# Reviewing a minibinder for cyclopropane-fatty-acyl-phospholipid synthase

A helical tryptophan near the N-terminus is the landmark of this site on a Clostridiaceae cyclopropane-fatty-acyl-phospholipid synthase. Nearby phenylalanines extend it into a hydrophobic patch.

Target sequence: MDKMKDFFNNLAEDWDNHSKGDPEKMERIFKTAELKDNSKILDIACGTGVLEEFLLKHNPHSILAVDLSEKMIEKAKSKYKDPKITFLCENVFNLKNEKFDFIIVYNAFPHFLEPQKFIEHISTLLNENGQFVICHGMGRKHLNDHHKRTANEISLGLKPASEVAELISSHFNIKSVIEEEHIYIVYGTKK

The starting binder, 64 residues with three helices: QDYMFYYPENRVRYEELEEKVEDLREEGVIDAAEVEEILQFFRDFIREGNTPVEAARKLAEIYQ

Predicted complex (target, then binder):
């Protein structure tokens, strides 16, 4: 009886330690992606708003954080009251007539099943010299290692960072490609 | 295919849970029906927009 309670409490604690944004990891991502003061930032597939407390430390002009899940957005809104942040339940493909300086996709890129269409759309949302970063706080091995998915493999695994860099190079000048056990970064600037 | 499990952390944590509760079943701590109950609860809880940490905490309350 107590054994199962302890099991889940330990699991919750372990997961909590790993799902808090790691400040050092976040700063490495933002430094690698050359995040600038006063940027108009788009956080795509923001979930419950993991990035926002760290993005605010870089004195943004504004942050638009979008996610398809209303429940994720509700949770994100309950965490943050800063007027620089707007949370929006929306499909990123419905964003039009807005331009951003810095667009980040954190822990979400395999979610976009038509990646070339996604990359083309991101390009339209960026100002001249705009910055785009695809990143994950967990290594590709952790995301892919636990068996093939079921037989229906929608092939949702995270591709090698070099392969994603090649994919986005049609619209972006690649500036950094990093793949390590616990961090994954592909960063480029709009052509 | 479940939209909430497109978020990689949700899927990674589910797979981790799957492995760990199967270990508990092999050790005789829980039976196969309990494994499925735990996994079904986790899937349903995540589908409602909750996090893996919240799911583990709720499961701990259930087993008190």
């Amino acid at each position: 009886m107590d054994k199962m309670k302890d099991f889940f409490n330990n699991l919750a604690e372990d997961w909590d330690n790993h799902s808090k944004g790691d400040p050092e990891k976040m700063e490495r991502i933002f430094k690698t992606a050359e995040l600038k003061d006063n940027s108009k930032i788009l956080d795509i597939a923001c979930g419950t708003g993991v990035l926002e407390e760290f993005l605010l430390k870089h004195n943004p002009h504004s942050i638009l954080a979008v996610d398809l899940s209303e429940k994720m957005i509700e949770k994100a809104k309950s965490k943050y009251k800063d007027p620089k942040i707007t949370f929006l339940c929306e499909n990123v493909f419905n964003l039009k007539n807005e331009k951003f300086d810095f667009i980040i996709v954190y822990n979400a890129f395999p979610h976009f099943l038509e990646p070339q269409k996604f990359i083309e759309h991101i390009s339209t949302l960026l100002n001249e010299n705009g910055q785009f970063v695809i990143c994950h706080g967990m290594g590709r091995k952790h995301l892919n290692d636990h068996h093939k998915r079921t037989a229906n493999e929608i092939s949702l695994g995270l591709k090698p960072a070099s392969e994603v860099a090649e994919l986005i190079s049609s619209h972006f000048n690649i500036k950094s490609v990093i793949e390590e056990e616990h961090i994954y970064i592909v960063y480029g600037t709009k052509k | 295919q479940d939209y909430m499990f497109y978020y990689p952390e949700n899927r990674v944590r589910y797979e981790e849970l799957e492995e760990k509760v199967e270990d508990l079943r092999e050790e005789g701590v829980i039976d196969a029906a309990e494994v499925e109950e735990i996994l079904q609860f986790f899937r349903d809880f995540i589908r409602e927009g909750n996090t893996p940490v919240e799911a583990a905490r709720k499961l701990a309350e259930i087993y008190q």

At the outset, the binder's helices gather around target F7, F8 and W15, while its N-terminal loop reaches target D67 and H111. All structures and binding effects described here are predicted by a model, not measured in a laboratory.

## V21→L

This helix 1 mutation is expected to leave affinity about the same. Both side chains rest against target F7, so the extra carbon seems to add little. The starting design stays.

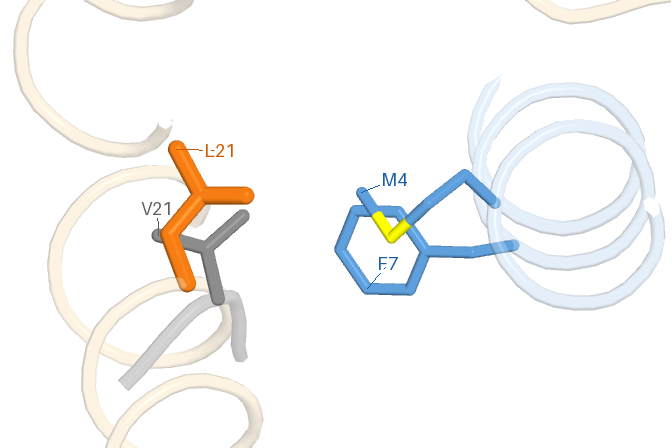
V21→L beside target M4 and F7, with the old side chain gray, the new one orange and target residues blue. These views use one predicted model apiece and draw its polar contacts as dashes; only those that persist from model to model count as bonds in the text.

## P8→F/Q64→L

The calculation disfavors this pair. Originally, P8 in helix 1 meets target N107 and the terminal Q64 meets target K5. The candidate cannot be placed reliably on the target, so its contacts offer no explanation.

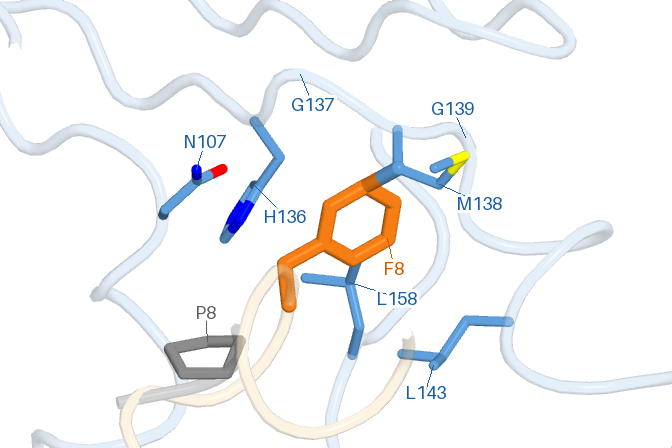
P8→F among target residues including N107, H136, M138 and L158.

## P8→Y/V21→L

These mutations are expected to enhance affinity, and both are carried forward. Y8 forms a main-chain hydrogen bond with the backbone of target N107 and lies against target L158, while L21 stays on target F7. Since V21→L alone is neutral, tyrosine probably drives the gain, perhaps by offering a backbone NH that proline lacks and a larger side chain. Phenylalanine offers these too, so its missing hydroxyl or the accompanying Q64→L may account for the earlier result.

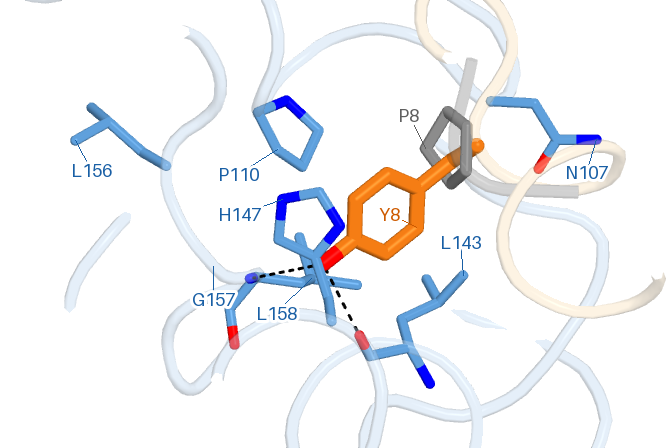
P8→Y near target N107, P110, L156 and L158.

## Y6→N/R11→L

Against the best design so far, this candidate is expected to reduce affinity. Loop residue Y6 covers target A45 and H111, whereas asparagine only grazes H111. Position 11 in helix 1 has no consistent partner before or after. The binder also shifts, and Y8 loses its backbone bond to target N107. Removing the ring is a plausible cause, though neither mutation is isolated.

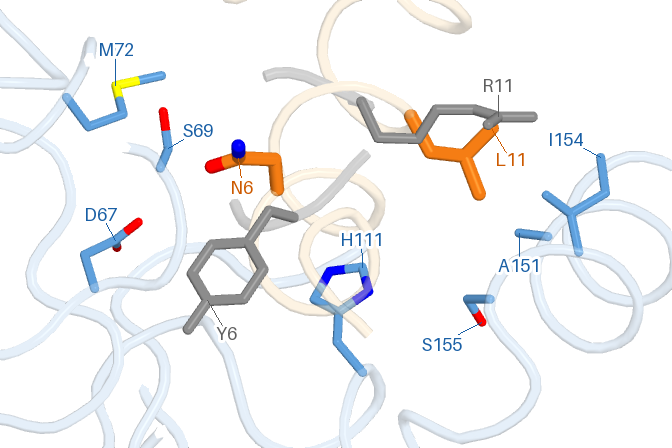
Y6→N/R11→L with target residues including D67, H111, I154 and S155.

## Y7→N/E37→R

The pair is favored by the calculation and joins the best design so far. Loop residue Y7 sits against target A45 and G47, bonding to the G47 backbone, while N7 merely brushes target N107. Position 37 in helix 2 makes no lasting contact in either form. Elsewhere, Y8 settles against target N107 and E19 against target H146, suggesting that a smaller residue at 7 may let helix 1 seat better.

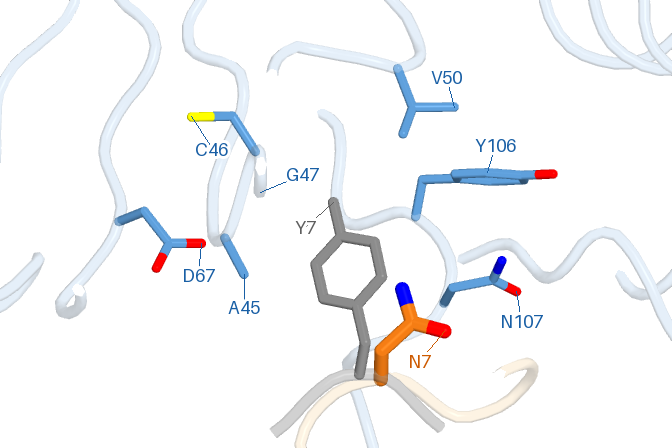
Y7→N near target A45, G47, D67 and N107.

## N7→Y

Restoring tyrosine is expected to reduce affinity. It replaces a glancing contact at target N107 with packing against target G47 and a hydrogen bond to target D67, while binder N50 loses its bond to target K75. Because R37 remains, this isolates a preference for N7, despite its sparser contacts.

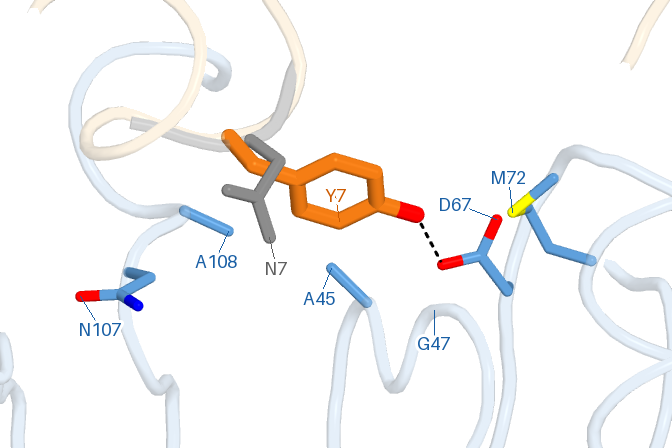
N7→Y beside target G47, D67 and N107.

## Y6→E

The calculation strongly disfavors this loop mutation. Glutamate gives up the ring's packing against target A45 and H111, scarcely reaching the histidine. Taken with the asparagine candidate, this suggests that a smaller polar side chain cannot replace the aromatic surface.

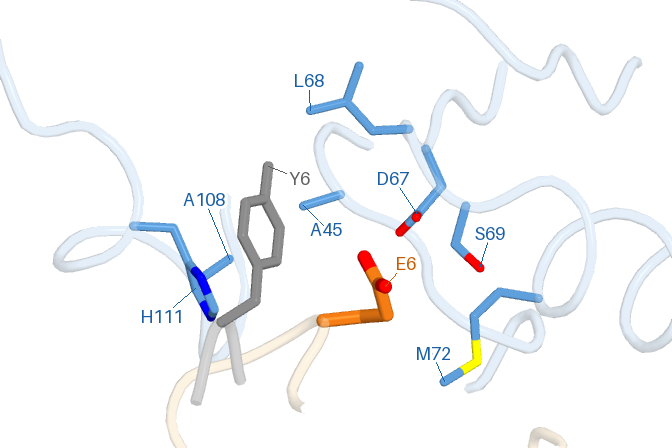
Y6→E near target A45, D67 and H111.

## E15→Q/A56→V

Predicted affinity is essentially unchanged, and neither mutation is kept. In helix 1, Q15 lies against target L143 as glutamate does, so that contact seems not to need a charge. In helix 3, V56 adds target F8 and L11 to alanine's partners, A12 and W15, with no net benefit for the pair.

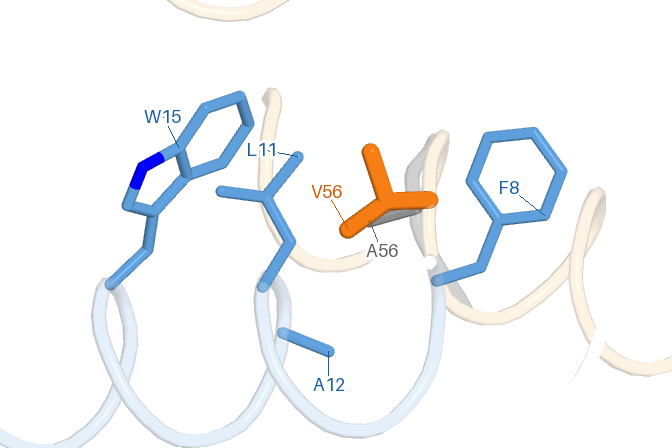
A56→V among target F8, L11, A12 and W15.

## Y8→P/E18→R

This candidate is expected to reduce affinity sharply. Y8 nestles among target N107, H136, L156 and L158, and bonds to the backbones of N107, G139 and K141. Proline meets target P110 and H136 but makes none of those bonds, a likely source of the loss. Position 18, further along helix 1, has no stable partner as either residue.

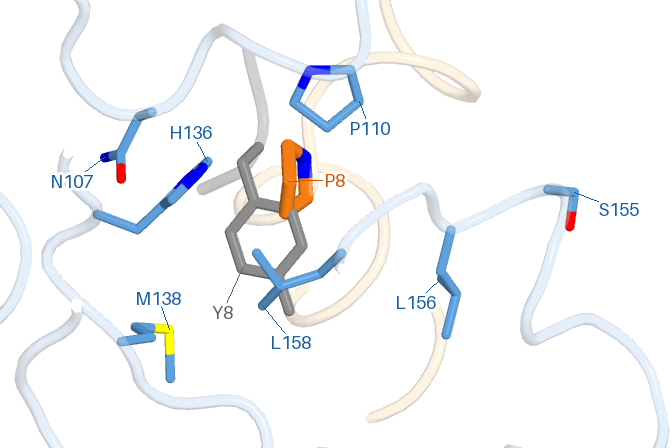
Y8→P with target N107, P110, H136, L156 and L158.

## E48→D

The calculation is indifferent to this helix 2 mutation, so E48 stays. The shorter aspartate loses packing against target K71 but preserves the salt bridge, suggesting that length matters little while the charge remains.

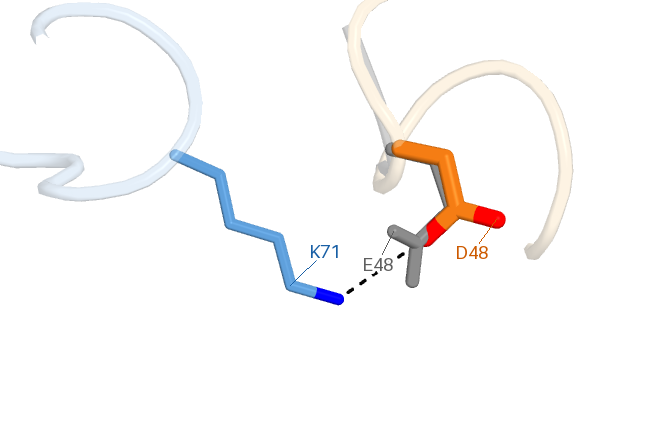
E48→D beside target K71.

## R13→M/E48→S

A large drop in affinity is expected here. M13 in helix 1 keeps arginine's contact with target W15 and adds target S19, while S48 loses both the packing and the salt bridge with target K71. Binder E16 also comes close to the like-charged target D14. Electrostatic costs at either mutated position could be responsible.

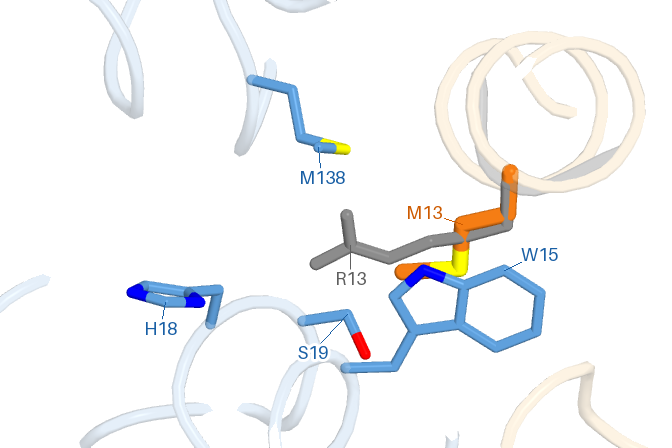
R13→M near target W15, H18, S19 and M138.

## N7→W/I46→Y

These mutations are heavily disfavored by the calculation. W7 leans on target H111, where N7 only skims target N107, and Y46 in helix 2 loses isoleucine's faint touch on target M72. The binder moves, and E9 leaves target M138. Poor tolerance of bulk at 7 would fit both tryptophan and tyrosine, but Y46 may contribute.

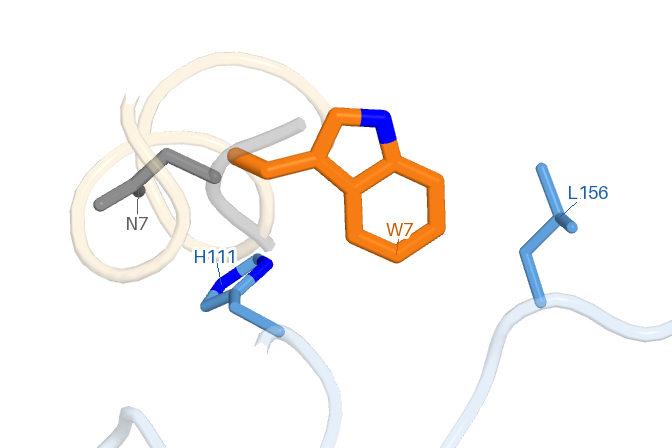
N7→W near target H111 and L156, with the old binder laid onto the new pose.

## K20→M/G49→Y

The pair is expected to reduce affinity substantially. M20 in helix 1 retains lysine's packing against target F7 and L11 but drops its charge. Y49 trades glycine's backbone hydrogen bond to target K75 for contact with target S69 and K71. That loop may need glycine's flexibility, although the two effects cannot be separated.

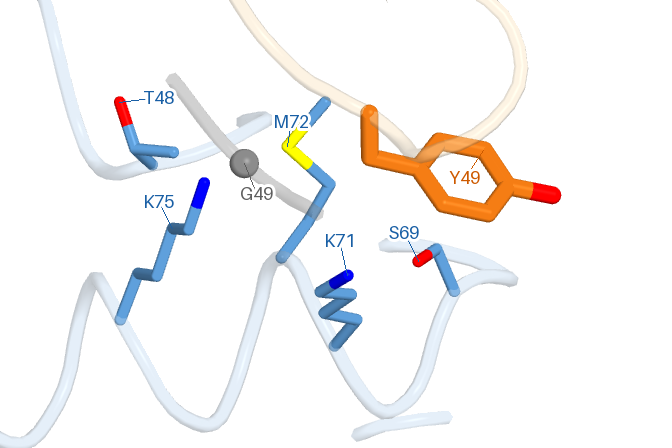
G49→Y near target S69, K71, M72 and K75.

## E18→R

On its own, this helix 1 mutation is favored by the calculation and is kept. Neither residue engages the target consistently, while Y6 loses target A45 and E19 loses target H146, so the contacts do not explain the gain. The result does implicate proline in the earlier Y8→P/E18→R loss.

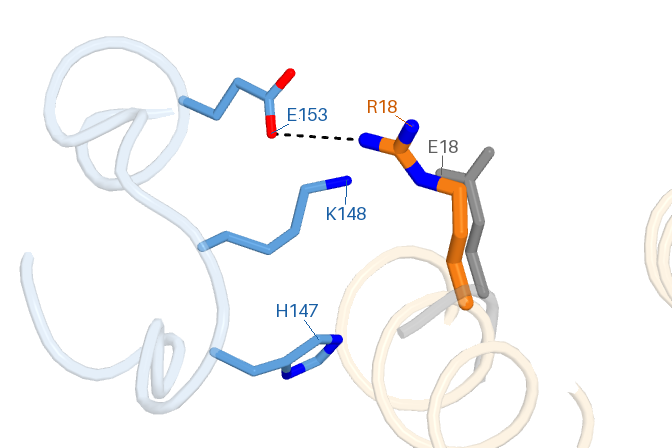
E18→R with target H147, K148 and E153.

## R13→T

Threonine here is expected to reduce affinity. It still touches target W15, but the rest of helix 1 changes partners: E9 gains contacts, while Y8 loses target L156, E15 loses target L143 and D23 loses its bond to target H146. Arginine's charge may help position this helix, which would also fit the methionine candidate.

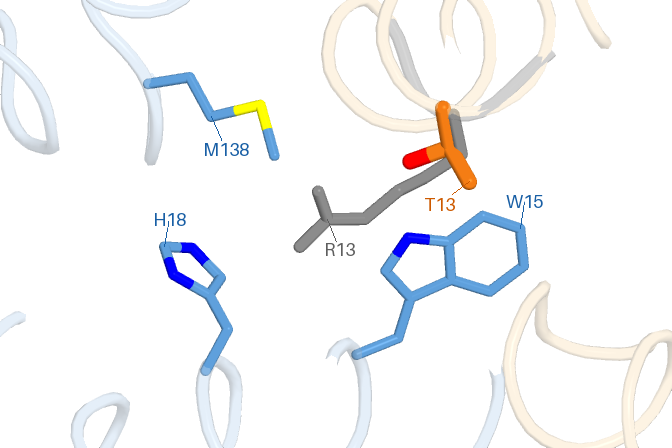
R13→T beside target W15, H18 and M138.

## The final design and what the target wants

The overall best carries Y7→N/P8→Y/E18→R/V21→L/E37→R. The calculation favors it greatly over the start and models its interface with confidence.

Final sequence: QDYMFYNYENRVRYEELREKLEDLREEGVIDAAEVERILQFFRDFIREGNTPVEAARKLAEIYQ

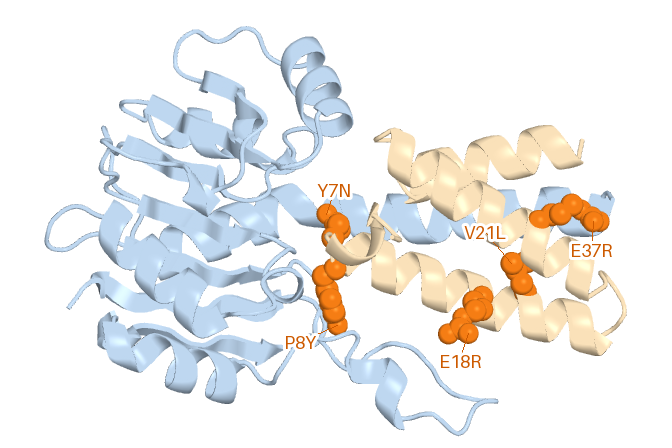
The final complex, with the target pale blue, the binder pale orange and side chains that differ from the start as orange spheres.

The favored models retain a hydrophobic face against the target's N-terminal region. Binder F42, P52, V53 and A56 surround target W15; I38, L59, A60 and Y63 cover target F8; and L17, K20, L21 and L24 meet target F7. Most of these positions are never varied, and slightly larger side chains at 21 and 56 show no clear advantage.

The predictions favor tyrosine at binder position 8, packing against target H136, L156 and L158 and bonding to the nearby backbone. They also favor an aromatic ring at 6 against target H111, a small polar asparagine at 7, arginine at 13 beside target W15, and arginine at 18 despite its lack of a direct partner. With less certainty, they support an acid at 48 facing target K71 and keeping binder K20 and G49. They argue against proline at 8, smaller polar residues at 6 and bulky rings at 7, even when those rings add contacts.